# A helical minibinder on a Flavobacteriaceae TPR domain

The target was a Flavobacteriaceae protein with a tetratricopeptide repeat (TPR) domain. Its site was a long, mostly helical surface bearing aromatic, aliphatic and charged side chains.

Target sequence: MKTKITLLLTLLFVGGANIGFAQQDEECMSKLSIFHEYVKSKNYDAAYEPWMAVRNKCPKFNNAIYIDGEKILEDKIDKLEGAAKLPFVNDLLKLWEERAEHFASKTPTGKYGAMACQLKYDNRDILNLDNAALYACYDEIYKADKDNFTNPQSLYTYFSLMVDLYDAKQKTAAELFNKYDDVVEKIEDEVKNTSEKLNTLIAKEDAGTELTKKERSV

Starting binder: MEEDDDEIRRIATRIFRRIRRRMRKALGELIEFLIVLIIIQNFFLKKVERKDDDGEDDPEARRFARRLRRSLKKDKELIKKLIKLMRR

Co-folded model of the target and the binder:
């Protein structure tokens, strides 16, 4: 009797929770399908409202919220000039923070932190950010997760800010030379890593070609 | 049996197409890194050369500048080869 009651209550609890999740999943899946199709066809204006609805209601539902949301907000920023960009620049920065919160394993700090610093740099006039603040943004991310700080433009901008601070007497020659050595070594490591990936892909293509030739010999 | 051979051929075609797409991406990334490296090296070389022109003769700086010019030449030749491969 107690065992049957416990099993029945367990089944009811699991069933009730599943019904709630299924209903929420269906609504968010439908709206996600809508905004994803609009993004695929580059209709970012039509994607915005269904995307925001899923982002607000179901922020943990699917990483496509953040992948497509980045494209939607970038399109809005690209179509605007000056201070009109501010709401969307700020929202894109917020979107990457939300991605890091909800999909941490798919959001390496070095990569997305550098993207955030680069967005701030590109919009530094309307954000009222000086070179010292921008350098600190990159330097914090670089030190925290250097392995994932791999975007070539971000590495360039990071070093260029050190040069600007040196020219402004805010950094010493020793700091400049040390950062040069650091960034050049990082870039050389990335050249090695990318070359190894390319060599592996060439070897796979060659192996597949040899197999195709053997299949033709009969 | 021959339908299995057609299936294998379709799978192989998809795999080769995927590999070539990844190769183009890796080649593009490599070119981007080399461009950034060349820009940084050239910028720093100009700073070292300007210091030398100002009469601050430094044998270590001149030796560093020679190494940097050599690296720049090598990297520029490599990027030209990689751009040629990317156009295929």
């Amino acid at each position: 009797m107690k065992t049957k009651i416990t099993l029945l209550l367990t089944l009811l609890f699991v069933g009730g929770a599943n019904i709630g999740f299924a209903q929420q999943d269906e609504e968010c899946m439908s709206k996600l399908s809508i905004f994803h199709e609009y993004v695929k066809s580059k209709n970012y204006d039509a994607a915005y409202e269904p995307w925001m609805a899923v982002r607000n209601k179901c922020p943990k539902f699917n990483n496509a919220i953040y992948i497509d949301g980045e494209k939607i907000l970038e399109d809005k920023i690209d179509k605007l000039e000056g201070a009109a960009k501010l709401p969307f620049v700020n929202d894109l920065l917020k979107l990457w923070e939300e991605r890091a919160e909800h999909f941490a394993s798919k959001t390496p700090t070095g990569k997305y932190g550098a993207m955030a610093c680069q967005l701030k740099y590109d919009n530094r006039d309307i954000l009222n950010l000086d070179n010292a603040a921008l350098y600190a943004c990159y330097d914090e991310i670089y030190k925290a997760d250097k392995d994932n700080f791999t975007n070539p433009q971000s590495l360039y901008t990071y070093f260029s800010l050190m040069v600007d601070l040196y020219d402004a007497k805010q950094k010493t020659a020793a700091e400049l030379f040390n950062k040069y050595d650091d960034v050049v070594e990082k870039i050389e490591d990335e050249v090695k890593n990318t070359s190894e990936k390319l060599n592996t892909l060439i070897a796979k293509e060659d192996a597949g070609t040899e197999l195709t030739k053997k299949e033709r010999s009969v | 049996m021959e339908e299995d051979d057609d299936e294998i051929r379709r799978i192989a075609t998809r795999i080769f197409r995927r590999i070539r797409r990844r190769m183009r991406k890796a080649l593009g990334e490599l070119i981007e890194f080399l461009i950034v490296l060349i820009i940084i090296q050239n910028f720093f070389l100009k700073k070292v050369e300007r210091k030398d022109d100002d009469g601050e003769d430094d044998p270590e700086a001149r030796r560093f500048a020679r190494r940097l010019r050599r690296s720049l030449k090598k990297d520029k030749e490599l990027i030209k080869k990689l751009i040629k491969l990317m156009r295929r």

All structures and outcomes were computed, so a prediction, not an assay, decided each verdict.

The 88-residue binder lay against the site mainly through its first helix. Each round mutated the best binder so far, called the reference, and was compared with it. Below, residues numbered 150 and above belong to the target, and all others to the binder.

## Glu205 and the aromatic patch

With Arg20 to Lys and Phe43 to Tyr, round 1 gave the target an essentially unchanged partner in the prediction. Arg20 had formed a salt bridge with Glu205, which lysine only grazed. Phe43 had rested against Val163, whereas tyrosine found no lasting contact. Ile19 and Met23 now reached Glu205, perhaps offsetting these losses.

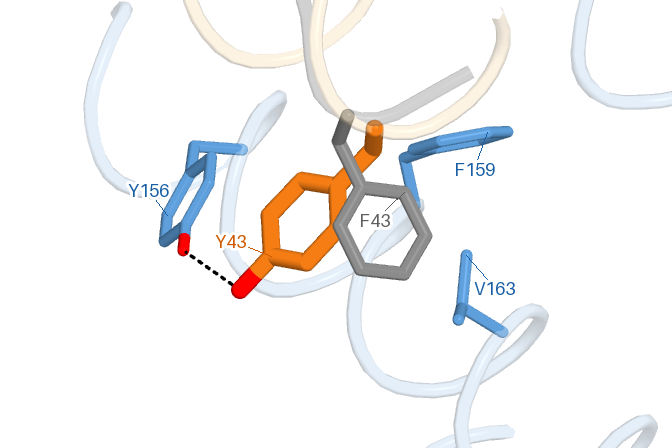
Phe43 to Tyr near the target's Tyr156, Phe159 and Val163, with the old side chain gray, the new one orange and target residues blue. In every panel, a dashed line is a polar contact in that particular model; some don't hold up in repeat predictions, and the text doesn't count them.

In round 2, the computed verdict on Ile40 to Val was, in a word, worse. Isoleucine had nestled among Tyr156, Phe159 and Tyr180, and with valine the complex could not be modelled reliably. Losing a single carbon probably left this aromatic patch underfilled.

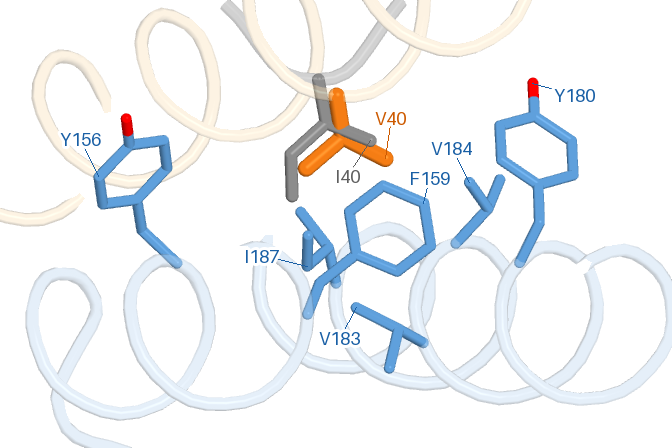
Ile40 to Val, with the target's Tyr156, Phe159 and Tyr180.

## The stretch from Val191 to Thr209

Round 3 combined Ala26 to Tyr with Val36 to Ala, and the modelled variant bound about as favorably as the reference. Ala26 had only brushed Thr194 and Leu201, while tyrosine spread across both, plus Lys197 and Leu198. The salt bridge from Glu29 to Lys197 disappeared, however. Alanine at 36 kept valine's partners, Pro152 and Tyr156.

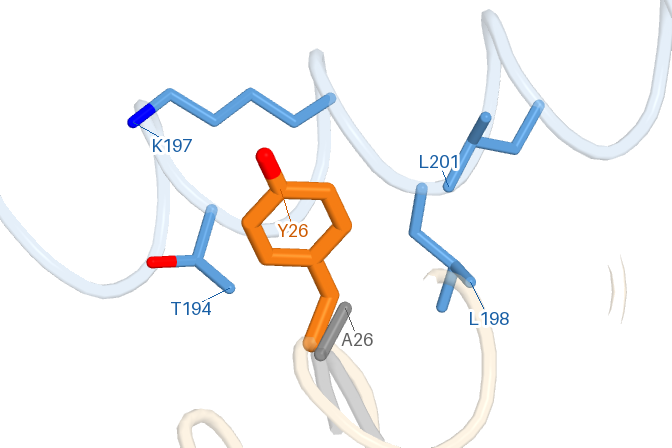
Ala26 to Tyr, with the target's Thr194, Lys197, Leu198 and Leu201.

Under Ala26 to Gly and Leu68 to Phe, in round 4, predicted affinity fell sharply. Both original residues had been marginal contacts, with Leu68, on the second helix, just reaching Tyr180. No dependable arrangement emerged for the variant. Glycine may have loosened the first helix, or phenylalanine may have crowded its neighbors.

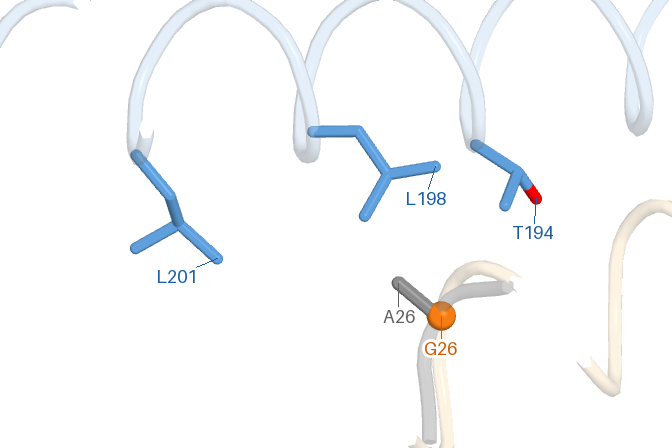
Ala26 to Gly, with the target's Thr194, Leu198 and Leu201.

The round 5 mutant carried Phe16 to Trp and Leu30 to Met, and its predicted binding was preserved. Tryptophan stayed against Glu205 but traded Gly208 for Thr209. Methionine stayed against Thr194 but traded Val191 for Ser195. Both replacements were still hydrophobic, and seemed to shift contacts without enriching them.

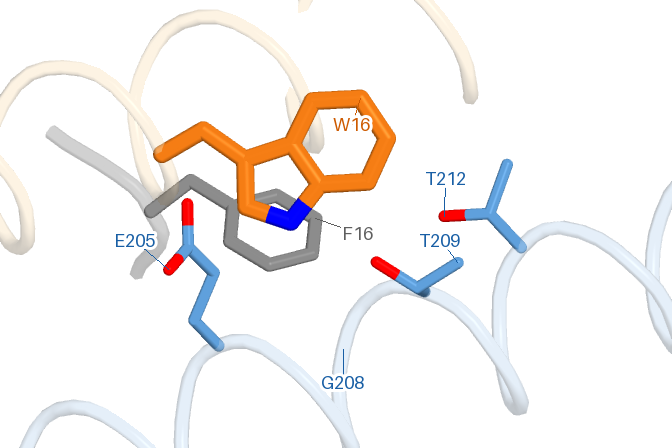
Phe16 to Trp, with the target's Glu205, Gly208 and Thr209.

Glu29 to Pro and Leu30 to Tyr, in round 6, came out far behind the reference in the calculations. Glu29 had paired with Lys197 and Leu30 had covered Val191 and Thr194, but the variant's placement was too uncertain to read. Proline lacks the amide hydrogen that a helix needs, making it a plausible cause, although tyrosine's bulk could not be excluded.

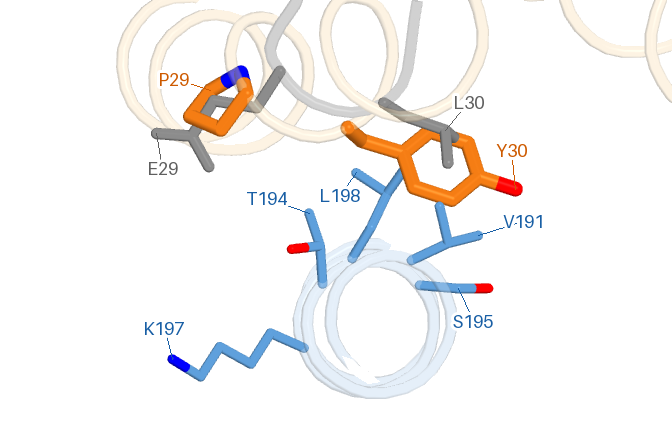
Glu29 to Pro and Leu30 to Tyr, with the target's Val191, Thr194 and Lys197.

Round 7 introduced Met23 to Tyr and Lys47 to Arg, making a binder that the target was expected to find a looser partner. Tyrosine kept methionine's contacts with Leu198 and Leu201, added Ile202 and hydrogen-bonded to the Leu201 backbone. Arginine retained the salt bridge to Asp167. Although Phe16 lost touch with Glu205, these mostly richer contacts did not explain the decline.

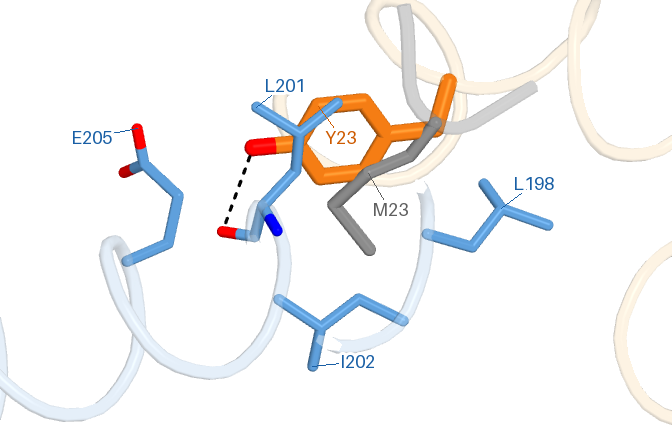
Met23 to Tyr, with the target's Leu198, Leu201 and Ile202.

For Arg20 to His with Ala26 to Ser, in round 8, the prediction was neutral. Histidine replaced the salt bridge to Glu205 with a hydrogen bond, and serine settled against Leu198. Together with round 1, this suggested that the charge pair at position 20 was dispensable.

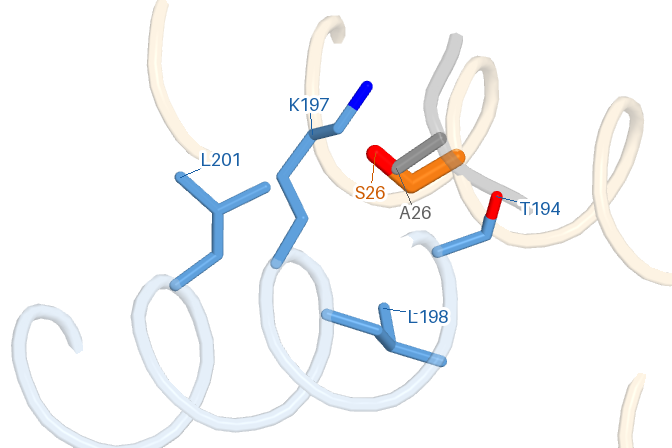
Ala26 to Ser, with the target's Thr194, Leu198 and Leu201.

## The middle of the first helix

In round 9, the Ile40 to Ala variant was modelled as binding far less favorably than the reference. No trustworthy complex remained to show what became of the contacts with Tyr156, Phe159 and Tyr180. The penalty had grown as the side chain shrank from valine to alanine, as expected of a hydrophobic anchor.

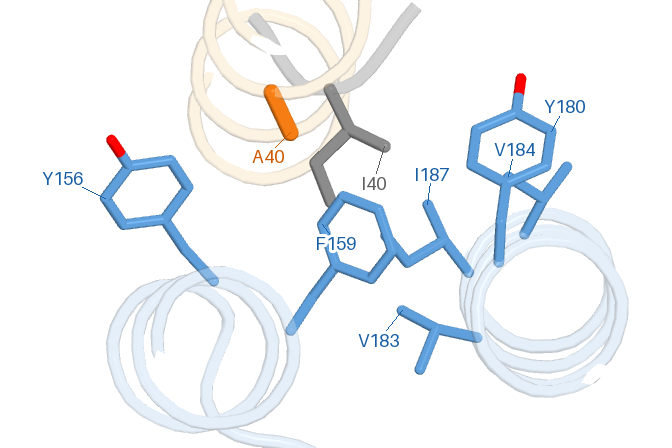
Ile40 to Ala, with the target's Tyr156, Phe159 and Tyr180.

Under Ala26 to His, in round 10, computed affinity held steady. Histidine leaned on Thr194 and Lys197 where alanine had made little contact. As with tyrosine, the bridge from Glu29 to Lys197 was lost, so a ring here may simply have exchanged one interaction for another.

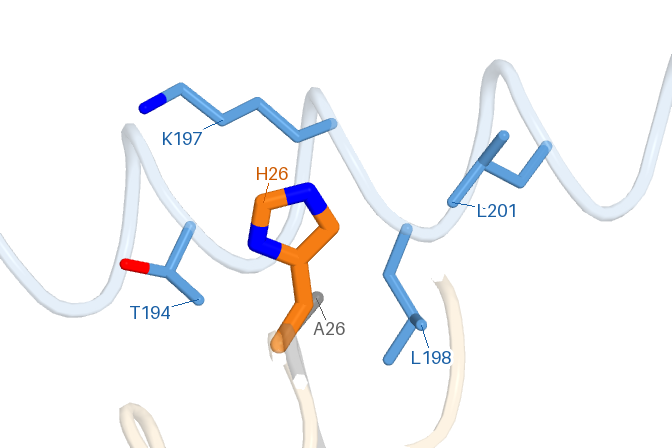
Ala26 to His, with the target's Thr194 and Lys197.

## The flanks at Tyr166 and Lys204

The round 11 mutant, Lys51 to Met, showed enhanced predicted binding and became the reference. Lysine had held no persistent contact, whereas methionine lay against Tyr166, and nearby Val48 now met Phe177. An uncharged, flexible side chain probably suited these rings better, extending the hydrophobic interface without the cost of burying a charge.

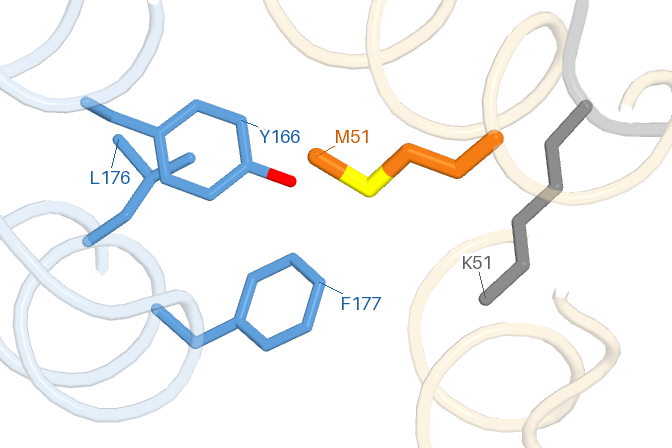
Lys51 to Met, with the target's Tyr166, Leu176 and Phe177.

Ile19 to Val, in round 12, was computed to be level with this new reference. Isoleucine had touched Lys204 and Glu205, and valine touched Leu201 and Glu205. The truncation that had been costly at position 40 was tolerated here, perhaps because these partners formed a more open surface.

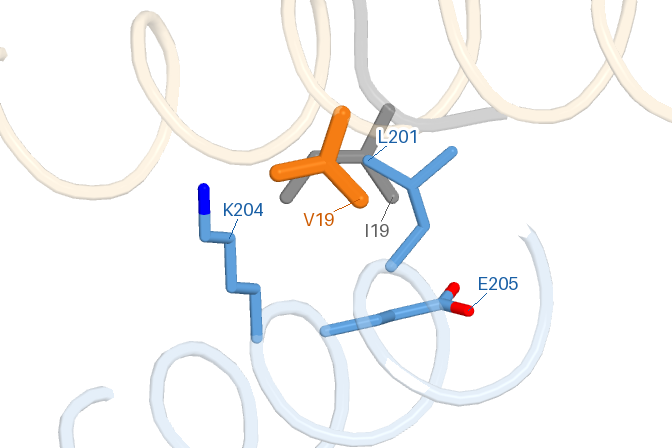
Ile19 to Val, with the target's Leu201, Lys204 and Glu205.

## The surface around Val191

With Leu30 to His, round 13 offered the target a partner predicted to be neither tighter nor looser. In this reference, leucine had contacted only Val191. Histidine also reached Thr194, Ser195 and Leu198, with hydrogen bonds to Thr194 and the Val191 backbone. Those bonds may merely have repaid the cost of stripping water from a polar ring.

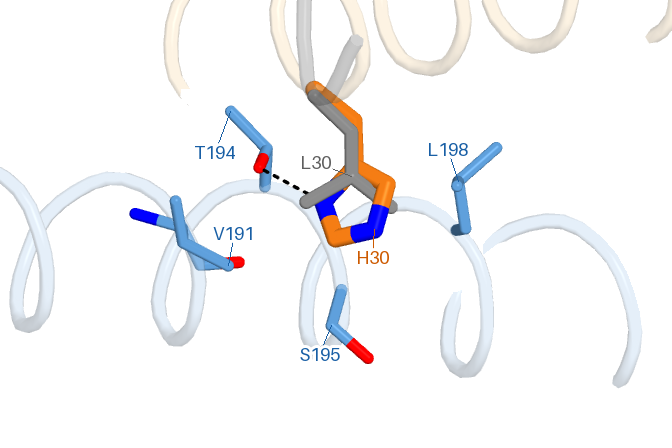
Leu30 to His, with the target's Val191, Thr194, Ser195 and Leu198.

The computed verdict on Leu34 to Lys, in round 14, was worse. Lysine still touched Val191 as leucine had, but it brought a charge to a nonpolar partner, a likely source of the penalty. Elsewhere, Gln41 gained a hydrogen bond to Tyr180 and Phe64 lost contact with Phe177.

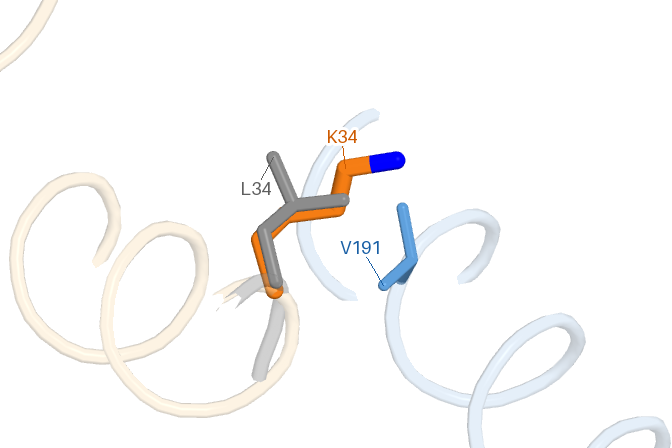
Leu34 to Lys, with the target's Val191.

## Tyr180 and the Glu205 end

In round 15, the Leu68 to Ile variant bound more favorably in the model and became the reference, retaining Met51. Both isomers sat against Tyr180, while Leu30 regained Thr194 and Asp75 came close to the like-charged Glu188. These contacts offered no clear explanation, though isoleucine's different branching may have seated the second helix better.

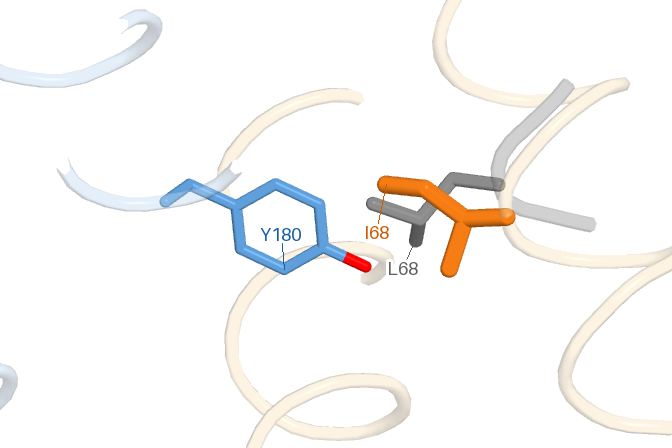
Leu68 to Ile, with the target's Tyr180.

Under Phe16 to Leu and Leu30 to Ile, in round 16, predicted affinity rose, and both mutations were kept. Leucine held Glu205 and Gly208 but released Thr209, and isoleucine moved from Val191 and Thr194 to Thr194 and Ser195. Ile19, Arg20 and Met23 gained contacts with Leu201, Glu205 and Ile202, respectively, while Glu29 lost its salt bridge. The helix may have settled more closely, but neither mutation could be credited alone.

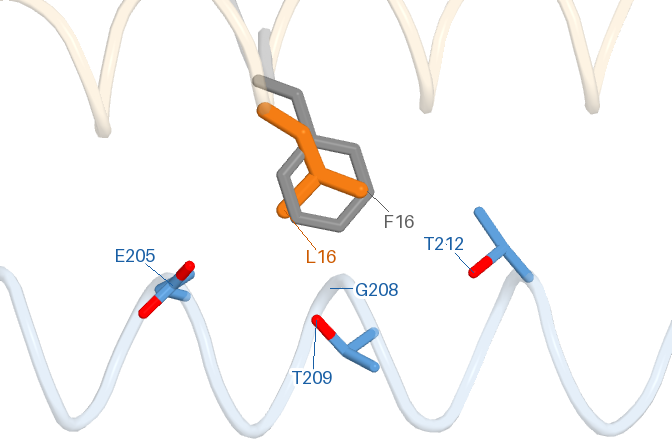
Phe16 to Leu, with the target's Glu205, Gly208 and Thr209.

## The whole interface

The best design carried Phe16 to Leu, Leu30 to Ile, Lys51 to Met and Leu68 to Ile. It was predicted to bind far better than the starting binder, with a confidently modelled interface.

Final binder: MEEDDDEIRRIATRILRRIRRRMRKALGEIIEFLIVLIIIQNFFLKKVERMDDDGEDDPEARRFARRIRRSLKKDKELIKKLIKLMRR

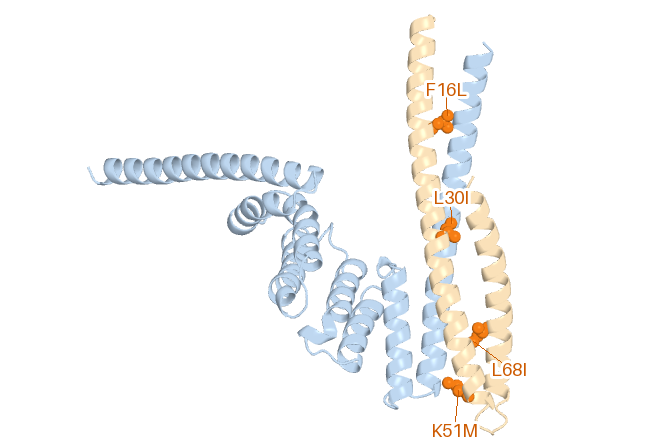
The final complex, with the target pale blue, the binder pale orange and the side chains that differ from the start as orange spheres.

The predictions favored a long hydrophobic stripe anchored by a full-sized isoleucine at binder position 40, among the target's Tyr156, Phe159 and Tyr180. Phe33, Leu37 and Phe44 also lined this stripe, but were never varied. Position 34 preferred leucine to lysine against Val191, position 51 methionine beside Tyr166 and Phe177, and position 68 isoleucine against Tyr180. Leucine at 16 and isoleucine at 30 were favored as a pair.

Positions 19, 20, 26 and 30 accepted some variety, and extra contacts or hydrogen bonds did not by themselves improve predicted binding. The results argued against shrinking position 40 or placing lysine at 34 and, less certainly, against proline or glycine within the first helix and against pairing tyrosine at 23 with arginine at 47.